Our target was YmcA, a cell fate regulator of the YheA/YmcA/DUF963 family, from Alicyclobacillus.

Target sequence: MTDGTALHTPLPQAEAGCAHCDPCNQALYKADQIARRIGTSDVAQRYWQAREKMERHEEAQALFETLKLKTNQKLILQERLGADHPKVMLVQVEISEIEEKLYQIPVAMQYKEAQDELNDLMQSVVQVLLSRLGDHLPVEPGPRQGCGQGHGGQGCSCGRS

Starting nanobody, numbered sequentially along the chain like the target: QVQLQESGGGLVQPGGSLRLSCIASGRSISDFPSGWFRQVPGKERTFVSGIRWSLGVTYYVNSVKGRFTISRDRAKNTVYLQMNSLKPEDTAVYYCAALDKETDDLYWGQGTQVTVSS

This is the structural model for those sequences.
Amino acid sequence: MTDGTALHTPLPQAEAGCAHCDPCNQALYKADQIARRIGTSDVAQRYWQAREKMERHEEAQALFETLKLKTNQKLILQERLGADHPKVMLVQVEISEIEEKLYQIPVAMQYKEAQDELNDLMQSVVQVLLSRLGDHLPVEPGPRQGCGQGHGGQGCSCGRS
Amino acid sequence: QVQLQESGGGLVQPGGSLRLSCIASGRSISDFPSGWFRQVPGKERTFVSGIRWSLGVTYYVNSVKGRFTISRDRAKNTVYLQMNSLKPEDTAVYYCAALDKETDDLYWGQGTQVTVSS
Repeated sequence: MTDGTALHTPLPQAEAGCAHCDPCNQALYKADQIARRIGTSDVAQRYWQAREKMERHEEAQALFETLKLKTNQKLILQERLGADHPKVMLVQVEISEIEEKLYQIPVAMQYKEAQDELNDLMQSVVQVLLSRLGDHLPVEPGPRQGCGQGHGGQGCSCGRS
Repeated sequence: QVQLQESGGGLVQPGGSLRLSCIASGRSISDFPSGWFRQVPGKERTFVSGIRWSLGVTYYVNSVKGRFTISRDRAKNTVYLQMNSLKPEDTAVYYCAALDKETDDLYWGQGTQVTVSS
């Protein structure tokens, strides 16, 4: 068991202990471990089981596809016309009807609940990461640049050999 | 080709009730998302309530929730707004609207005045 060794690092890198890659490799290795734990979790298993049932339910699939299209249509209208524009509000009424139809299909609700649980877990992991980085570094919402702050010499330097 | 005509507005004391009607002609609006909007002079028209009839799903702005009830009668091609516990801030011109999703046409009635004052 590796005590915080680098993510996705081949075994040779774990043995190498090179000064330029150790912190970045360990961070990437930890991220891989988190992803593997999420992917094998009970939450992920419930999501895959619910998704499998959904793939066999044609009515629910059609409703979810329609919901996605109407939600995207609403977002486009909001950007162009404003959130309070009458067309946007009336499209929202239609979206609410589609959602109500989905609430009456148990397979669809099981899938939505499982999807929400998985998404909540993933968002919680991201929030923990951002919170810890915020204690030490200025961070931006969104993708991470691993060793982008590397400095010549020792430490985290993904740009070095 | 859809024409909407509102009726039922008037003057009422605070705490009173009114029922607005919106009759559609020319075509059925049974598949159109429909609703009520209101406008105070000098401000933009704002959403009040909307409805699709197939499951009776309704939608309300927070300021009228619990006091207003939207409904429709498919056979009469009519949308209603029951307004209870009226307040002076409900004073406005109320408009009925329906959206034809196939043509992206938004139809409006001519409006009916609702005045709530002592």

Every structure here was computed, and every verdict on binding is a prediction drawn from those structures, not a measurement.

The first round tried P33F in the binder's CDR1, where the proline rested against the target's L90. The model suggested that the edit left affinity lower than before, so the starting design remained the baseline. The variant had no reliable pose to inspect, but a phenylalanine ring may simply have been too big for this spot.

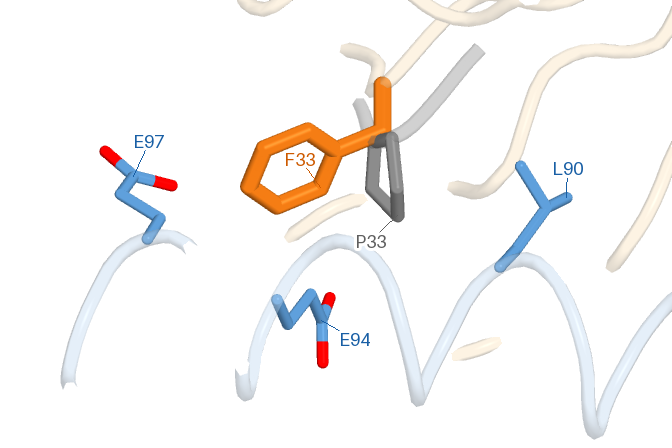
P33F near the target's L90, E94 and E97, with the old side chain in gray, the new one in orange and target residues in blue. The close-ups each come from a single predicted structure, whose polar contacts are dashed; a bond that most other predictions lack is treated as absent in the text.

Round two tried P33V/D104L. Besides that proline, it replaced a CDR3 aspartate that held the target's K87 by a salt bridge and a backbone hydrogen bond. The prediction was a better binder, and this became the baseline.

V33 reached the target's L90, V93 and E94, while L104 kept the backbone bond and leaned on the target's Q73. The binder's F47 and Y59 both picked up V93, and its K101 traded a salt bridge with E94 for a backbone hydrogen bond to K70. Broader nonpolar contact plausibly outweighed the lost charge pairs, though neither edit could be credited alone.

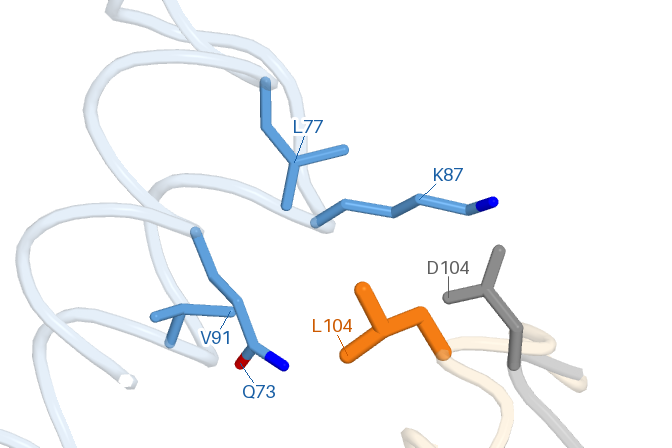
D104L with the target's Q73, L77, K87 and V91.

Next came K101W/L106S, both in CDR3. The binder's lysine had that backbone bond to K70 and lay against E94, and its leucine covered the target's K87. Benchmarked against the baseline, the variant ranked far lower for predicted binding. No dependable pose emerged. Tryptophan may have crowded the loop, or serine may have left the hydrocarbon stem of K87 uncovered.

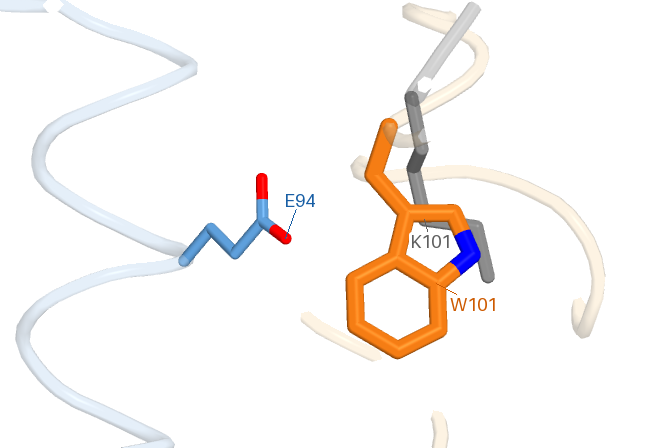
K101W with the target's E94.

Round four combined G35D/G56R/L99F. The glycines, in CDR1 and CDR2, only grazed the target's L90 and E97 respectively, while L99 in CDR3 sat against K87 and L90. In the model, these edits strongly disfavored complex formation, and the binder found no convincing placement. A charge beside L90 or a ring at position 99 could each have spoiled a snug nonpolar fit.

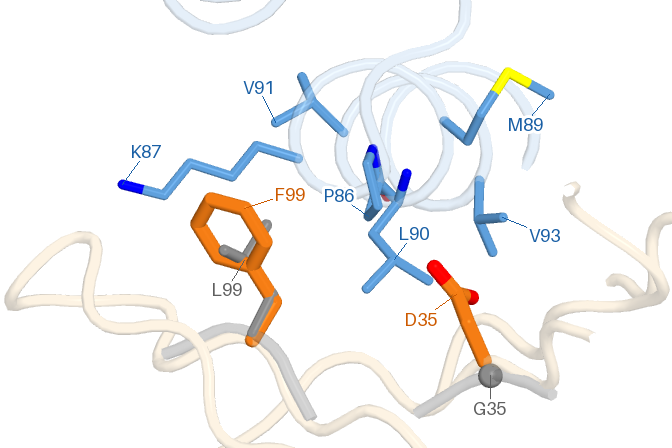
L99F and G35D laid onto the earlier design's pose, with target residues including K87, L90 and V93.

Then we had V33T/G35L/R52K. The valine touched the target's L90, V93 and E94, the glycine brushed L90, and R52 in CDR2 formed salt bridges with E94 and E97. This variant was dropped, as it was predicted to bind far worse. Without a trustworthy pose, I can only suggest that threonine put a hydroxyl on a greasy patch, or that leucine needed room that position 35 lacked.

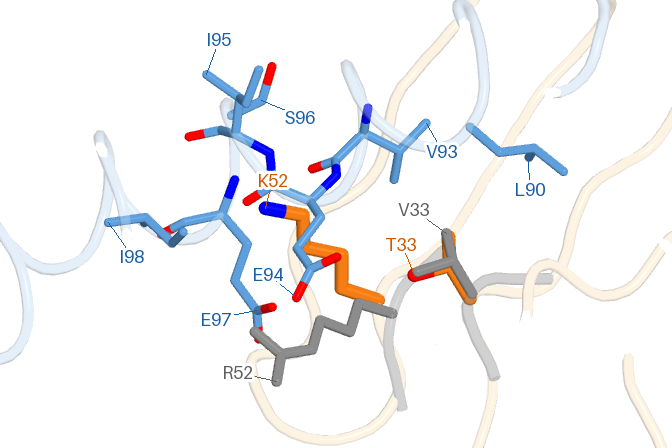
R52K and V33T laid onto the earlier design's pose, with target residues including L90, V93, E94 and E97.

Round six tried R52K/G56T/L106R, replacing the same bridging arginine, the glycine near the target's E97 and the leucine on its K87. The computed verdict was strongly destabilizing for binding. The pose was again unresolved. Arginine at 106 would have put one positive charge beside another, and threonine may have strained a turn that relied on glycine.

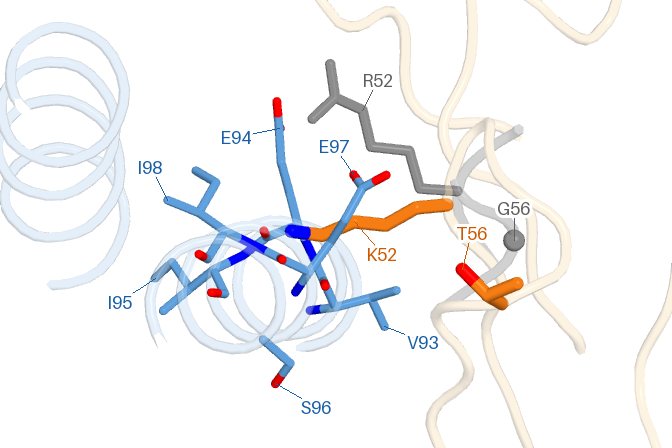
R52K and G56T laid onto the earlier design's pose, with target residues including E94 and E97.

Round seven paired R52K/S54T in CDR2, where the arginine bridged to the target's E94 and E97 and the serine hydrogen-bonded to E97. The model suggested that affinity stayed about where it was, and the baseline stood.

K52 preserved the salt bridges, while T54 lost the hydrogen bond and only skimmed the target's E97 and K101. Lysine thus seemed an adequate substitute, which pointed to its companion edits as the likelier trouble in the previous two rounds.

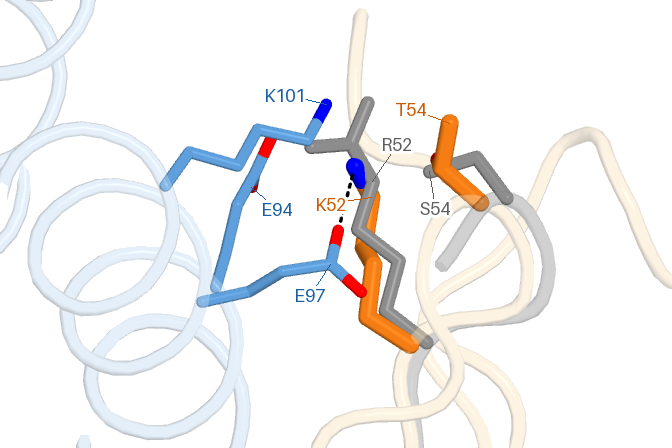
R52K and S54T with the target's E94, E97 and K101.

Round eight tried V33L/R52Y/L99N. The valine and leucine flanked the target's L90, and the arginine paired with E94 and E97. The modelled result was a much worse binder, with no credible pose, and it was set aside. Extra bulk at 33 or 52 may have been to blame, as may a polar amide where L99 had supplied nonpolar contact.

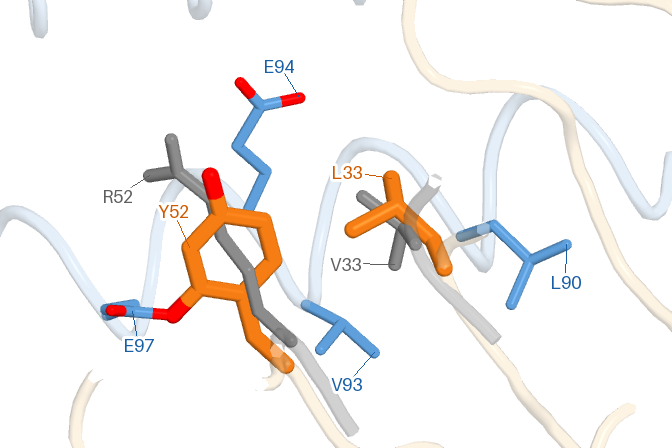
R52Y and V33L with the target's L90, V93, E94 and E97.

Next was G35M/L55Y. The glycine lay just within reach of the target's L90. The CDR2 leucine rested on the target's E97 and K101, with a backbone hydrogen bond to E97. Against the baseline, this variant ranked far lower for predicted binding and could not be placed with confidence. Every replacement of G35 had now come in a losing variant, hinting at little room there, although none was tested alone.

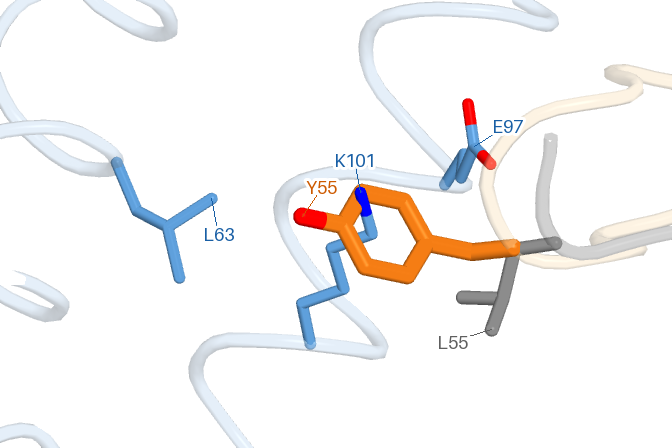
L55Y laid onto the earlier design's pose, with the target's L63, E97 and K101.

Round ten made a single edit, K101P, to the binder's CDR3 lysine, which touched the target's E94 and bonded to K70 through the backbone. The edit was predicted to favor complex formation, and it became the baseline.

P101 kept the bond to K70, but it lost contact with E94, as V33 did, and R52 no longer lay against that residue either. The contacts therefore did not explain the gain. Proline may have stiffened the loop in a useful shape, or helped by removing a positive charge near K70.

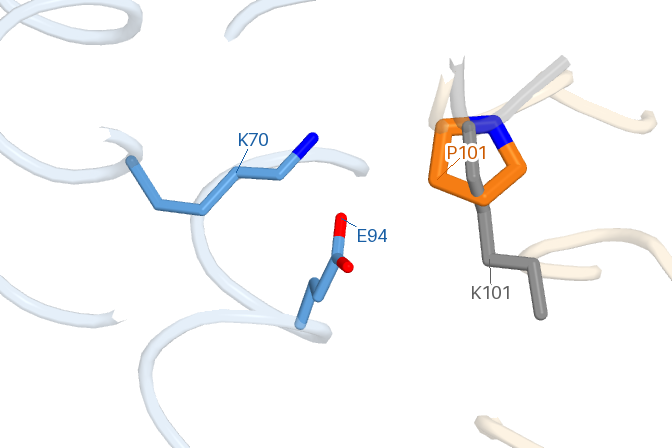
K101P with the target's K70 and E94.

Round eleven rewrote part of CDR2 with R52S/W53P/S54D. In this baseline the arginine lay against the target's E97, the tryptophan scarcely met it, and the serine hydrogen-bonded to the target's K101. The variant was a keeper, predicted to bind better, and all three edits went forward.

S52 hydrogen-bonded to E97, and P53 remained peripheral. D54 formed a salt bridge with the target's K101 and a backbone hydrogen bond to E97, despite bringing like charges close, and the binder's L55 gained contact with E100. Short polar side chains probably let the loop fit the helix more closely, though the credit belonged to the set.

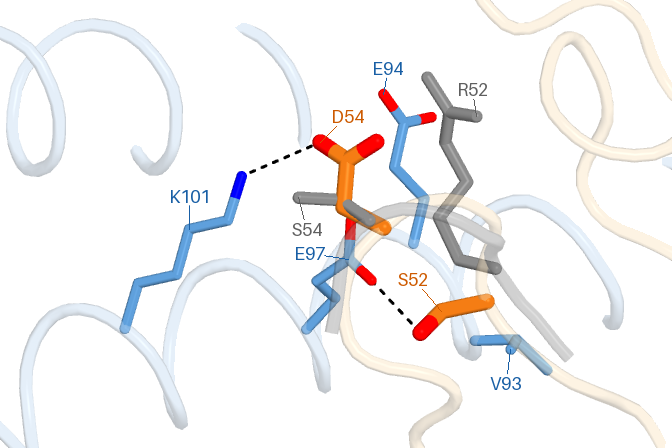
S54D and R52S with the target's V93, E94, E97 and K101.

Round twelve tried S52D/L55D. The serine was bonded to the target's E97, and the leucine spread across E97, E100 and K101. The predicted verdict was heavily destabilizing, so the baseline held. No reliable pose was found, but adding carboxylates next to D54, facing the target's glutamates, would be expected to cause repulsion.

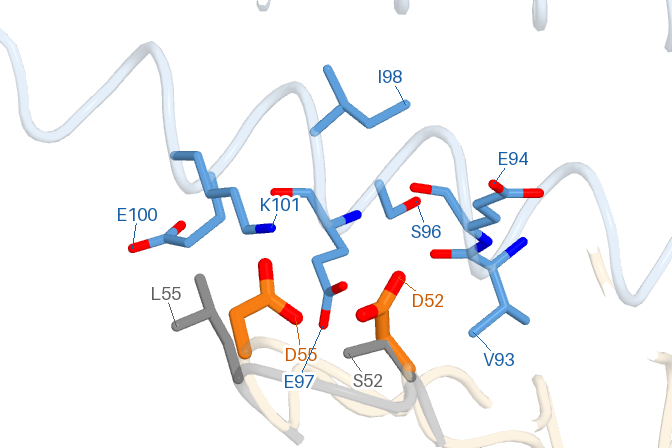
L55D and S52D laid onto the earlier design's pose, with target residues including E97, E100 and K101.

Then came V33W/S52Y/L104H. The valine sat on the target's L90 and V93, the serine bonded to E97, and the leucine touched Q73 and L77 while bonding through the backbone to K87. The model suggested that these edits left affinity far lower, with no believable pose. Each introduced a ring, and crowding was a plausible cause, consistent with P33F.

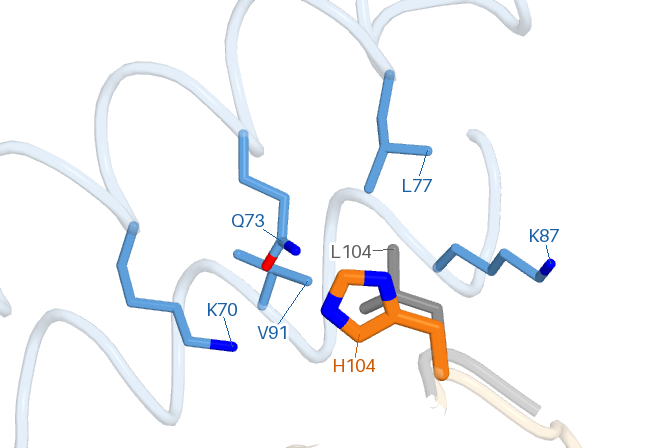
L104H laid onto the earlier design's pose, with target residues including Q73, L77 and K87.

Round fourteen tried S30D/S34M/D54G. In CDR1, S30 had no consistent contact and S34 only grazed the target's L90, while D54 engaged the target's E97 and K101. The prediction was a roughly neutral change, and it was not adopted.

D30 and M34 stayed as marginal as the serines had been. G54 gave up the salt bridge but kept the backbone bond to E97. Perhaps relief from repulsion offset the loss, or the backbone mattered more here than the side chain.

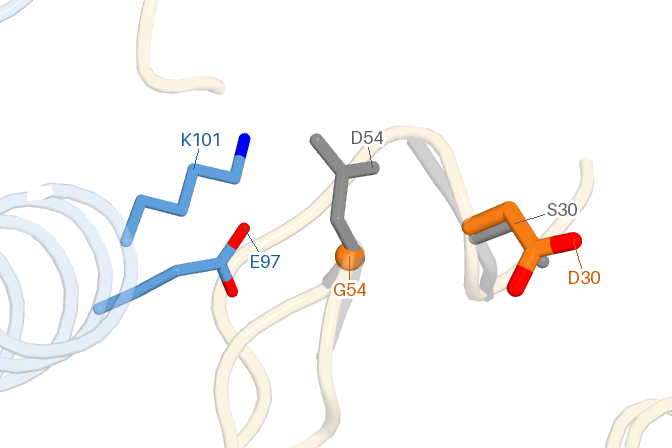
D54G and S30D with the target's E97 and K101.

Round fifteen tried G50M/Y59T/L99I. In CDR2, the glycine just reached the target's V93 and the tyrosine lay on Q92 and V93, while L99 touched L90 and V91. Compared with the baseline, the variant ranked far lower for predicted binding.

M50 did gain contact with the target's M89, L90 and V93, and P101 reached E94. But T59 hardly touched V93, I99 lost V91, and the binder's F37, F47 and L104 lost L90, V93 and Q73 respectively. Methionine may have propped the surfaces apart, though losing the tyrosine ring or reshaping position 99 could also have been costly.

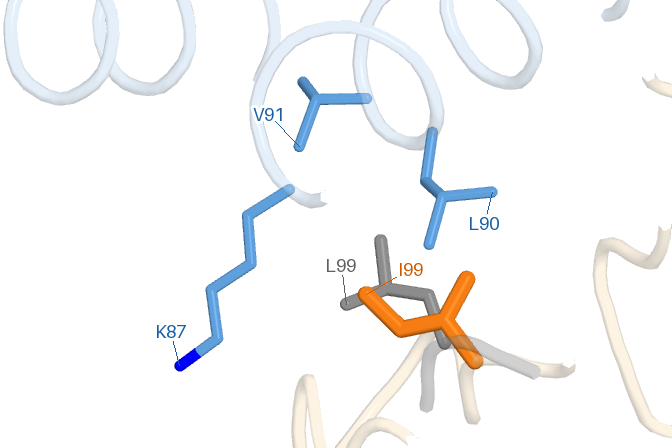
L99I with the target's K87, L90 and V91.

The best design overall was therefore the one from round eleven, carrying P33V/R52S/W53P/S54D/K101P/D104L. It was predicted to bind far better than the start, with a moderately confident interface.

Final sequence: QVQLQESGGGLVQPGGSLRLSCIASGRSISDFVSGWFRQVPGKERTFVSGISPDLGVTYYVNSVKGRFTISRDRAKNTVYLQMNSLKPEDTAVYYCAALDPETLDLYWGQGTQVTVSS

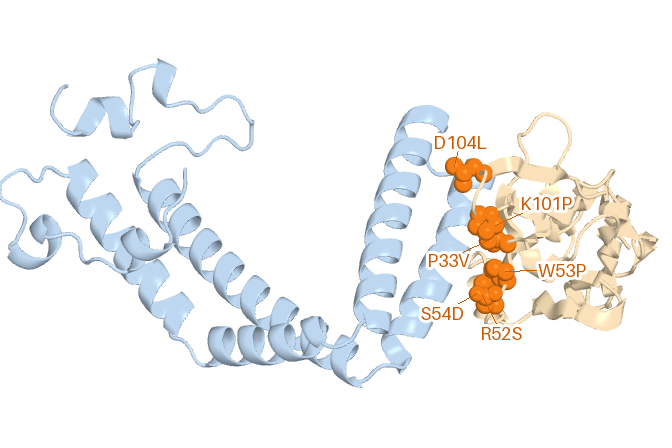
The whole final complex, with the target in pale blue, the binder in pale orange and side chains that differ from the start as orange spheres.

So what did this target want? The predictions favored nonpolar cover over its helical stretch from P86 to V93, supplied by the binder's V33, Y59 and L99 and the framework residues F37, F47 and W108. Nearby, they favored leucines at 104 and 106, against the target's Q73, L77 and K87, and proline at 101 with a backbone bond to K70.

Around the target's E97, E100 and K101, they favored a compact CDR2, with a small hydrogen-bonding serine at 52, backbone bonds from 54 and 55, and aliphatic side chains at 55 and 57. The salt bridge from D54 appeared dispensable.

The predictions argued against a ring at 33 and, less firmly because those edits came in groups, against filling the glycines at 35, 50 and 56, replacing L99 or L106, or crowding acids against the target's glutamates. Overall, they favored close-fitting side chains and backbone hydrogen bonds over added bulk.